# Minibinder variants against dUTPase

Target, dUTPase: MNWTTLFDRQRKLDERIKEEHQLSGNQFDERLLALLVELGELANETRSFKFWSTKGPSPQDVILEEYVDGIHFLLSLGLALGYERDSFPAGSSYLDATDAFLDVFRKVTNFGLSKTEPMYETLMAAYLELGYTLGINEELMVMAYMAKNEKNHERQNQGY

Starting minibinder: GARSTLRRFQRRLKGLRKILAALQASPGNHRAERKVLSEALVELYYAVDDSGYADRPGFRKLRRQVADAIKDLIKLFLRKRAERAAAQ

A model of the two together, with the target as the first chain:
């Protein structure tokens, strides 16, 4: 698998949404906010920060689904700025999930401020390393992305 | 044409679903077989989407059915990983 394929699938969905909703512009700020919201939802499912609770994380398929929602927004953000590419650099390993989340949150906001290609690249690398920290490898991510991409197309058929 | 292409894709999915059912029933890990199946399902999804007929109702339904098979394979991947972790 290479990233060009995922960007191509995301482009088709984004173009469909733009056309069906008659959008002008690229909705960068809305996508950036959506990514921040998805990060919070993912953190809630992992429950990594809840030191006061004995409840374990959500099932791995739930965590995987929330994780790929972030992939969808990251691909959309890259497309909005013209940053599609075939690969991303390796990220640094994280101590644990809470450290990973804090780093990714910081990088999303830094990317939102600068909007540069190096900052986008660094953000994606960090997000992928968050995935590895959560037990999500490339195979799982690609399969889950395809399944979610189809669900997103179905929602457009229903007028969501 | 579109009808023969749709039937060819439908037969391919049926074959992949049979393999998936066999792996679901098997007690072994079968990681290599699951990987080959994942690649085949993703490739079929692309083939349907890129066929030139992707907007037709039959092809949209088939693409959804391929995505459903991918979801079932994800569940198998996660189950086998959980079984391996518990055995340690």
């Amino acid at each position: 698998m290479n990233w060009t394929t995922l960007f191509d699938r995301q482009r088709k969905l984004d173009e469909r949404i733009k056309e069906e909703h008659q959008l002008s512009g690229n909705q960068f700020d809305e996508r950036l906010l959506a990514l921040l919201v998805e990060l919070g939802e993912l953190a809630n499912e992992t429950r990594s920060f809840k030191f006061w609770s004995t409840k374990g994380p959500s099932p791995q398929d739930v965590i995987l689904e929330e994780y790929v929602d972030g992939i969808h927004f990251l691909l959309s953000l890259g497309l909005a700025l013209g940053y599609e590419r075939d690969s991303f650099p390796a990220g640094s390993s994280y101590l644990d999930a809470t450290d990973a989340f804090l780093d990714v949150f910081r990088k999303v906001t830094n990317f939102g401020l600068s909007k540069t290609e190096p900052m986008y690249e660094t953000l994606m690398a960090a997000y992928l390393e968050l995935g590895y920290t959560l037990g999500i490898n490339e195979e799982l991510m690609v399969m889950a992305y395809m399944a979610k991409n189809e669900k997103n197309h179905e929602r457009q058929n229903q007028g969501y | 044409g579109a009808r023969s292409t749709l039937r060819r894709f439908q037969r391919r999915l049926k074959g992949l679903r049979k393999i998936l059912a066999a792996l679901q029933a098997s007690p072994g890990n079968h990681r290599a077989e699951r990987k080959v199946l994942s690649e085949a399902l993703v490739e079929l999804y692309y083939a349907v989407d890129d066929s030139g007929y992707a907007d037709r109702p039959g092809f949209r339904k088939l693409r959804r059915q391929v995505a459903d098979a991918i979801k079932d394979l994800i569940k198998l991947f996660l189950r086998k990983r959980a079984e391996r972790a518990a055995a340690q």

All structures, and all judgments of whether a mutation strengthened, weakened or preserved binding, were computed rather than measured.

## 1. I70V

I70V gave a large predicted gain over the starting design. On binder helix 3, isoleucine had rested against target M143, whereas valine, one carbon smaller, touched both M143 and M146. Binder V42 also reached target M143 and binder F77 reached target E139, although binder D49 lost its salt bridge to target K12. The smaller hydrophobic side chain may have let the helices settle more closely around the methionines. This variant became the incumbent.

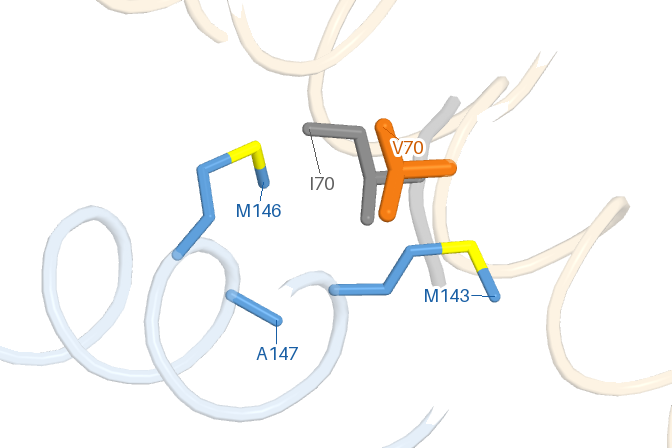
I70V beside target M143, M146 and A147, with the old side chain in gray, the new one in orange and target residues in blue. Dashes in these pictures mark polar contacts in a single prediction; the discussion ignores those that don't recur across predictions.

## 2. V42W

V42W was expected to reduce affinity sharply. Valine on binder helix 2 had sat against target V142 and M143. Tryptophan kept V142, left M143 and spread across target M1, T5, L6, Y145 and M146. Touching more residues did not mean a better fit, and the indole ring was probably too bulky for a space that suited valine. The incumbent kept V42.

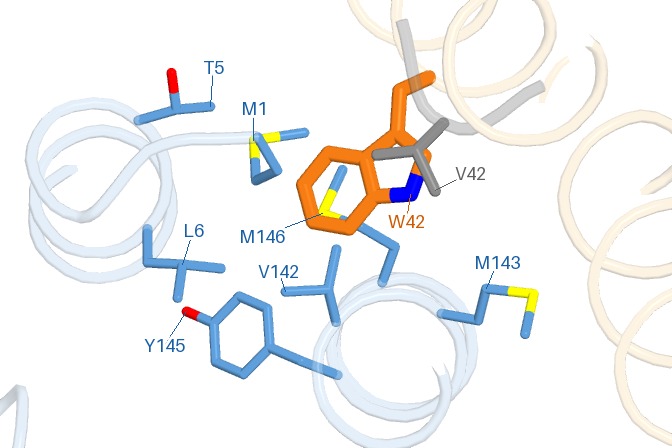
V42W among target M1, T5, L6, V142, M143, Y145 and M146.

## 3. Y45T/L73W

The Y45T/L73W variant was expected to be a weaker binder than the incumbent. Tyrosine on helix 2 had lain against target M146 and E150, hydrogen bonding to both the side chain and backbone of E150. Threonine only grazed M146. On helix 3, tryptophan retained leucine's contact with target M143 and added E139, while binder V42 lost target V142 and M143.

Losing the tyrosine's reach was a plausible cause, but the pair did not separate the two effects. Neither mutation was kept.

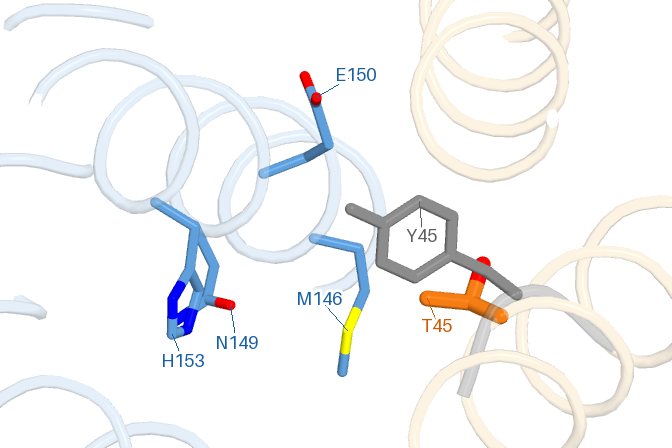
Y45T with target M146, N149, E150 and H153.

## 4. Y46V

Y46V was expected to enhance affinity. This helix 2 tyrosine had touched target T5, R9 and M146 and hydrogen bonded to N149, whereas valine touched only R9. The neighboring binder Y45 took up a hydrogen bond to target N149, and the backbone of binder D49 gained one to target K12.

Removing the ring may have let these neighbors sit more favorably, even though binder V42 and V70 lost their respective contacts with target M143 and M146. Y46V joined I70V in the incumbent.

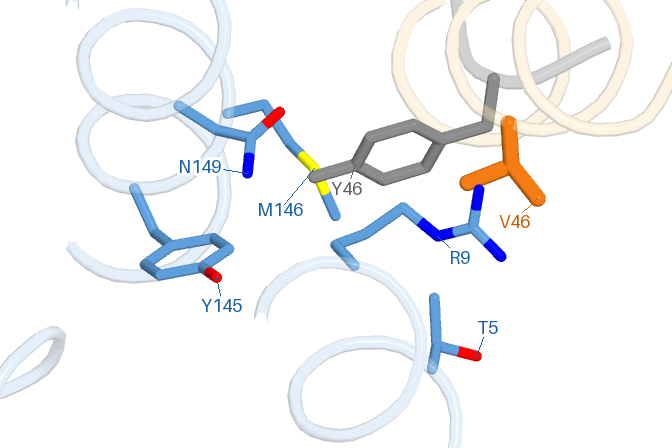
Y46V near target T5, R9, Y145, M146 and N149.

## 5. D72S

D72S left predicted binding essentially unchanged. Neither aspartate nor serine at this helix 3 position made a lasting contact with the target, which probably explains why removing the charge mattered so little. The mutation was not carried forward.

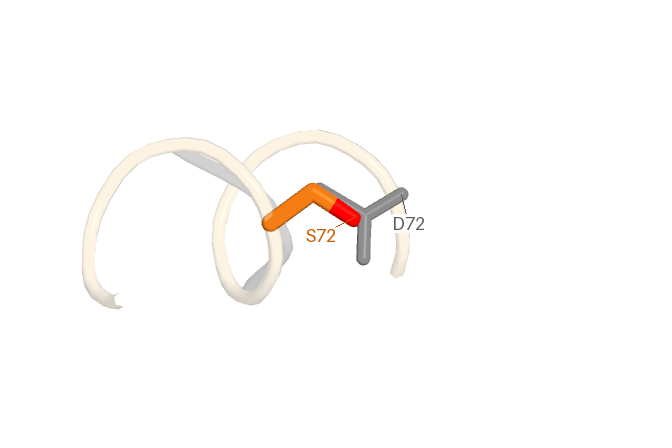
D72S, with no target residue close enough to be drawn.

## 6. V46D

A large predicted loss followed V46D. Valine's nonpolar contact with target R9 became a salt bridge, and binder D49 gained a salt bridge to target K12. However, binder Y45 lost its hydrogen bonds to target N149 and the E150 backbone, and binder V42 came away from target V142.

A carboxylate is costly to strip of water, and pairing it with the arginine may also have pulled helix 2 out of position. The incumbent retained V46.

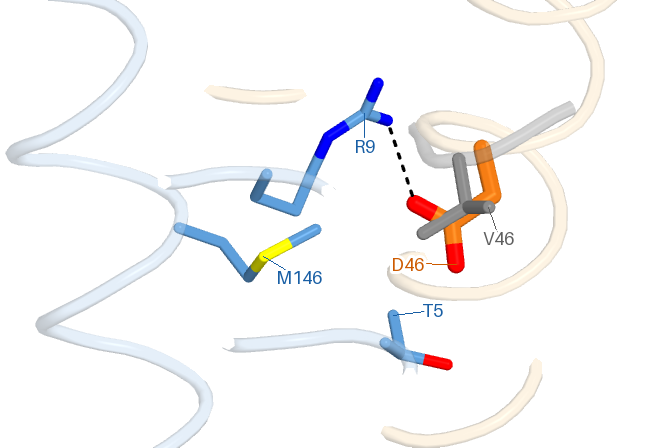
V46D beside target T5, R9 and M146.

## 7. Y45M

Y45M was expected to make a much weaker binder. Methionine preserved the contact with target M146 but gave up tyrosine's contact with E150 and its hydrogen bonds to N149 and E150. Along the same helix, binder V42 lost target V142 and binder V46 lost target R9.

This single mutation suggested that hydrophobicity alone was not enough at position 45. A rigid ring tipped with a hydroxyl could cover nonpolar surface and reach polar groups at once, perhaps steadying the whole helix. Y45 stayed.

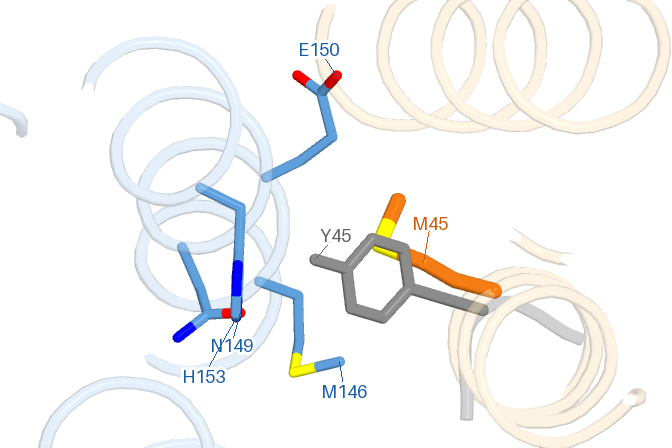
Y45M with target M146, N149, E150 and H153.

## 8. S38E/Y45L

S38E/Y45L produced a large predicted loss. Like methionine, leucine at position 45 touched only target M146 and could not replace the tyrosine's hydrogen bonds. Earlier in helix 2, glutamate kept serine's contact with target M143 but also pressed against the like-charged E139, with which binder K35 lost contact.

Both charge repulsion and the missing tyrosine could have contributed, and their shares could not be separated. The incumbent was unchanged.

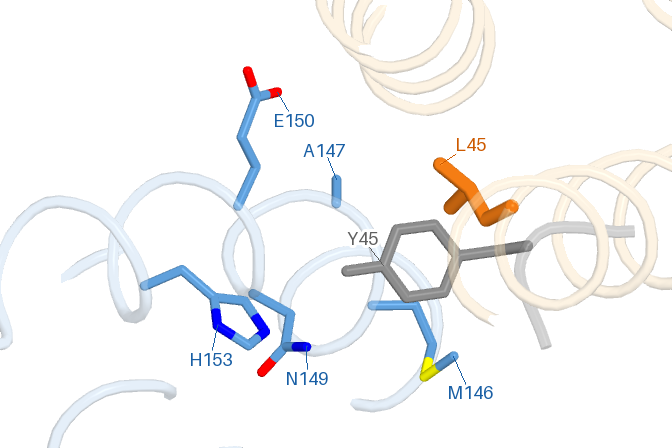
Y45L near target M146, A147, N149, E150 and H153.

## 9. R63Q/A67I

Together, the helix 3 mutations R63Q/A67I were expected to reduce affinity. Arginine had touched target H153 and formed a salt bridge with E150, despite lying near the positive R16. Glutamine found no stable partner. Isoleucine extended alanine's contact with target E150 to M146 and A147, but binder Y45 lost its hydrogen bonds to target N149 and the E150 backbone.

The cost may have come from the missing salt bridge, from isoleucine crowding the tyrosine's site, or from both. Neither mutation was adopted.

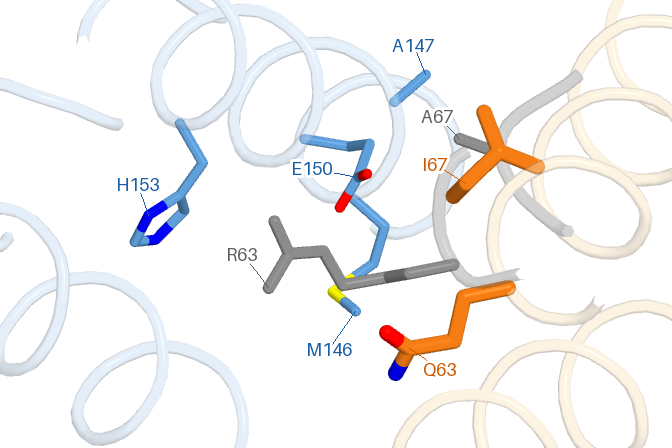
R63Q/A67I with target M146, A147, E150 and H153.

## 10. D50Q/L78R

The D50Q/L78R variant was expected to be a far weaker binder. In the incumbent, D50 on helix 2 had formed salt bridges with target R9 and K12, while L78 on helix 3 had nestled against target Q60, D61 and L140. The variant could not be placed reliably on the target, so there were no new contacts to interpret. Disturbing a charged anchor and a nonpolar one together may have been too much, but neither mutation could be singled out. Both were discarded.

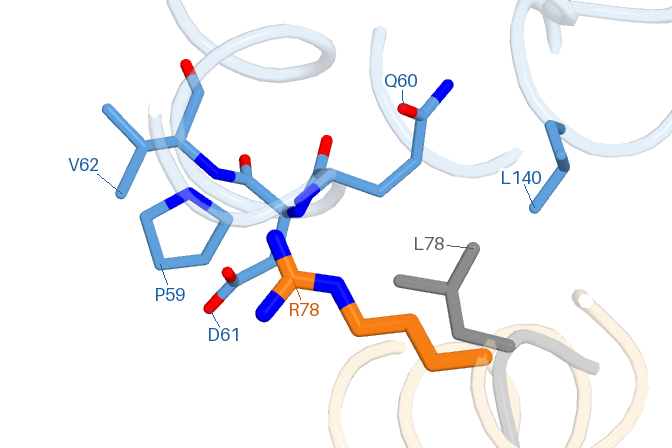
L78R laid onto the earlier design's pose, near target P59, Q60, D61, V62 and L140.

## 11. K35H

Predicted affinity held about level with K35H. On helix 2, histidine maintained lysine's contact with target E139 and added a hydrogen bond to it. Binder S38 also gained a hydrogen bond to that glutamate. These bonds may simply have replaced ones made with water, leaving little net benefit. The incumbent kept K35.

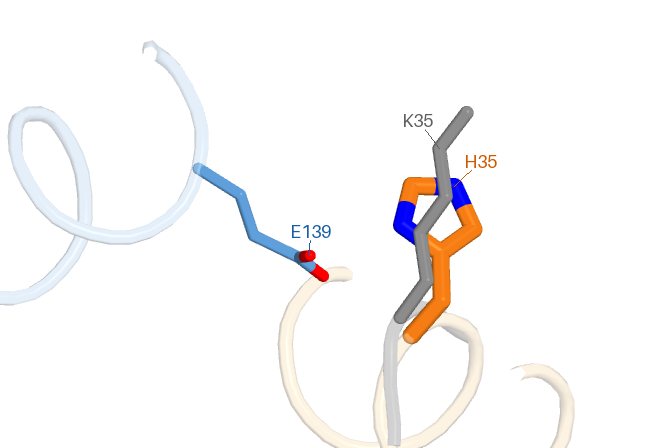
K35H beside target E139.

## 12. D49M/R81Q

D49M/R81Q brought a predicted gain. Aspartate on helix 2 had made a salt bridge with target R9 and a backbone hydrogen bond to K12, whereas methionine lay against target H153. On helix 3, glutamine preserved arginine's hydrogen bond to the backbone of target G135, though it no longer nestled against that residue.

Elsewhere, binder D55 gained a salt bridge to target R16 and a hydrogen bond to N157. Binder Y45 lost its bond to the side chain of target E150 but settled against N149. The new contacts around target H153 and N157 may have outweighed the losses, although neither mutation was tested alone. Both entered the incumbent.

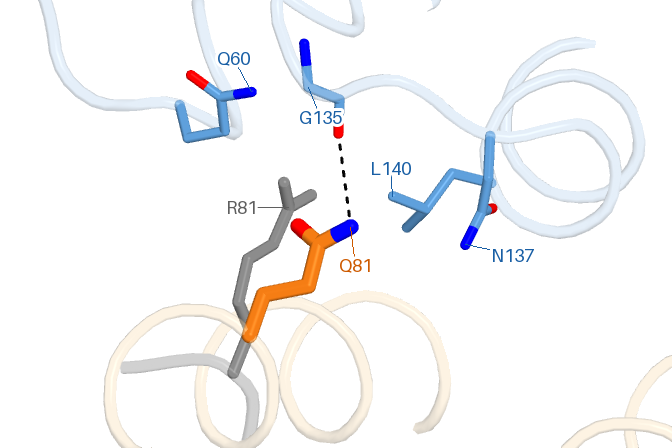
R81Q with target Q60, G135, N137 and L140.

## 13. D55E

D55E was predicted to be neutral. In the binder loop between helices 2 and 3, glutamate reproduced aspartate's salt bridge to target R16 and hydrogen bond to N157, while binder R63 lost its own bond to N157. The loop apparently had room for either length of acidic side chain. D55 was retained.

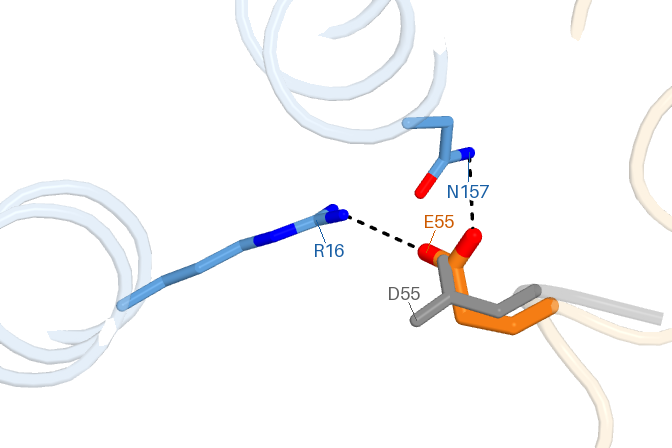
D55E beside target R16 and N157.

## 14. R60M

The R60M variant was expected to bind about as well as the incumbent. Arginine on binder helix 3 had formed a salt bridge with target E154 and touched N157, whereas methionine only brushed E150 and N157. Binder D55 also lost its links to target R16 and N157, and binder R63 its salt bridge to target E154.

The contacts did not explain why these losses cost so little, though this polar network may contribute less than its size suggests. The mutation was not kept.

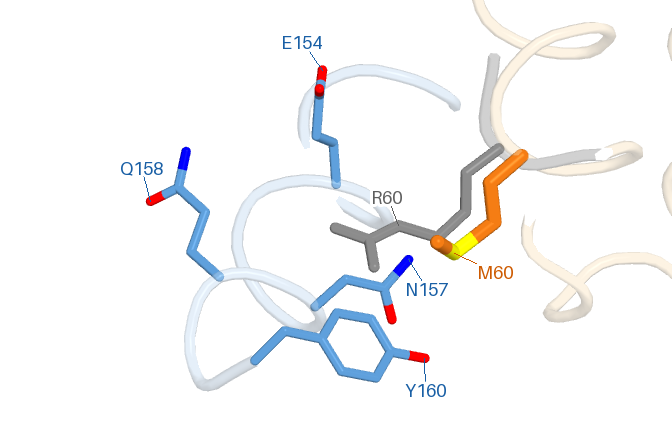
R60M near target E154, N157, Q158 and Y160.

## 15. R64K

R64K made no appreciable difference to predicted affinity. Arginine on binder helix 3 had only skimmed target E150 and E154, and lysine made a steadier contact with E150. Exchanging one positive side chain for another at a lightly engaged position probably changed little. The incumbent kept R64.

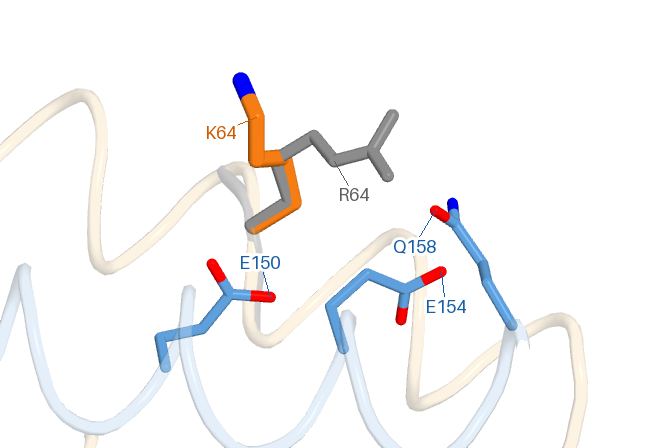
R64K with target E150, E154 and Q158.

## The resulting design

The best design overall was variant 12, carrying I70V/Y46V/D49M/R81Q. It was expected to be a much stronger binder than the start, and its interface was modelled with confidence.

Final sequence: GARSTLRRFQRRLKGLRKILAALQASPGNHRAERKVLSEALVELYVAVMDSGYADRPGFRKLRRQVADAVKDLIKLFLRKQAERAAAQ

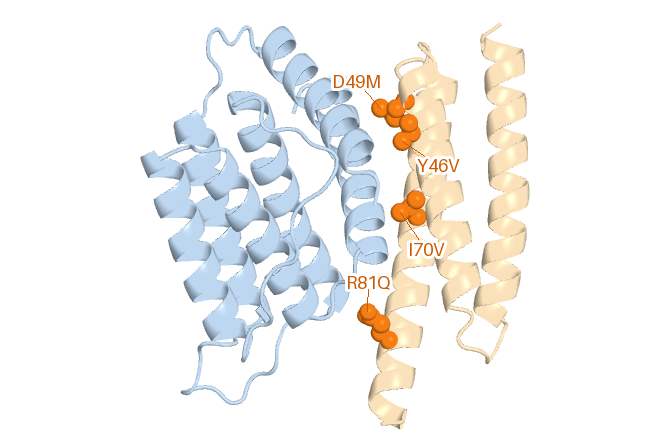
The whole final complex, with the target in pale blue, the binder in pale orange and the side chains from I70V/Y46V/D49M/R81Q as orange spheres.

## What the predictions favor against this target

The predictions favored a closely fitted nonpolar surface over target L140, V142, M143 and M146, supplied by binder V42, V70, L73, I74, F77 and L78. Modest size paid off in several places: valine was preferred to isoleucine at position 70, to tryptophan at 42 and, beside target R9, to tyrosine at 46.

Binder position 45 called for tyrosine, with its ring against target M146 and hydrogen bonds to N149 and the E150 backbone. Every variant that replaced it was predicted to bind more weakly. Around this center, the favored design paired binder D50 with target R9 and K12, and binder R63 with target E150 and E154, although each was changed only alongside another mutation. Methionine at 49 and glutamine at 81 were favored as a pair. Binder positions 35, 55, 60, 64 and 72 tolerated the substitutions tried.

The predictions argued against great bulk at binder position 42, aspartate at 46, a nonaromatic residue at 45, and the pairs R63Q/A67I and D50Q/L78R. An added contact or salt bridge was not enough for a predicted gain when the same variant loosened binder V42 and Y45.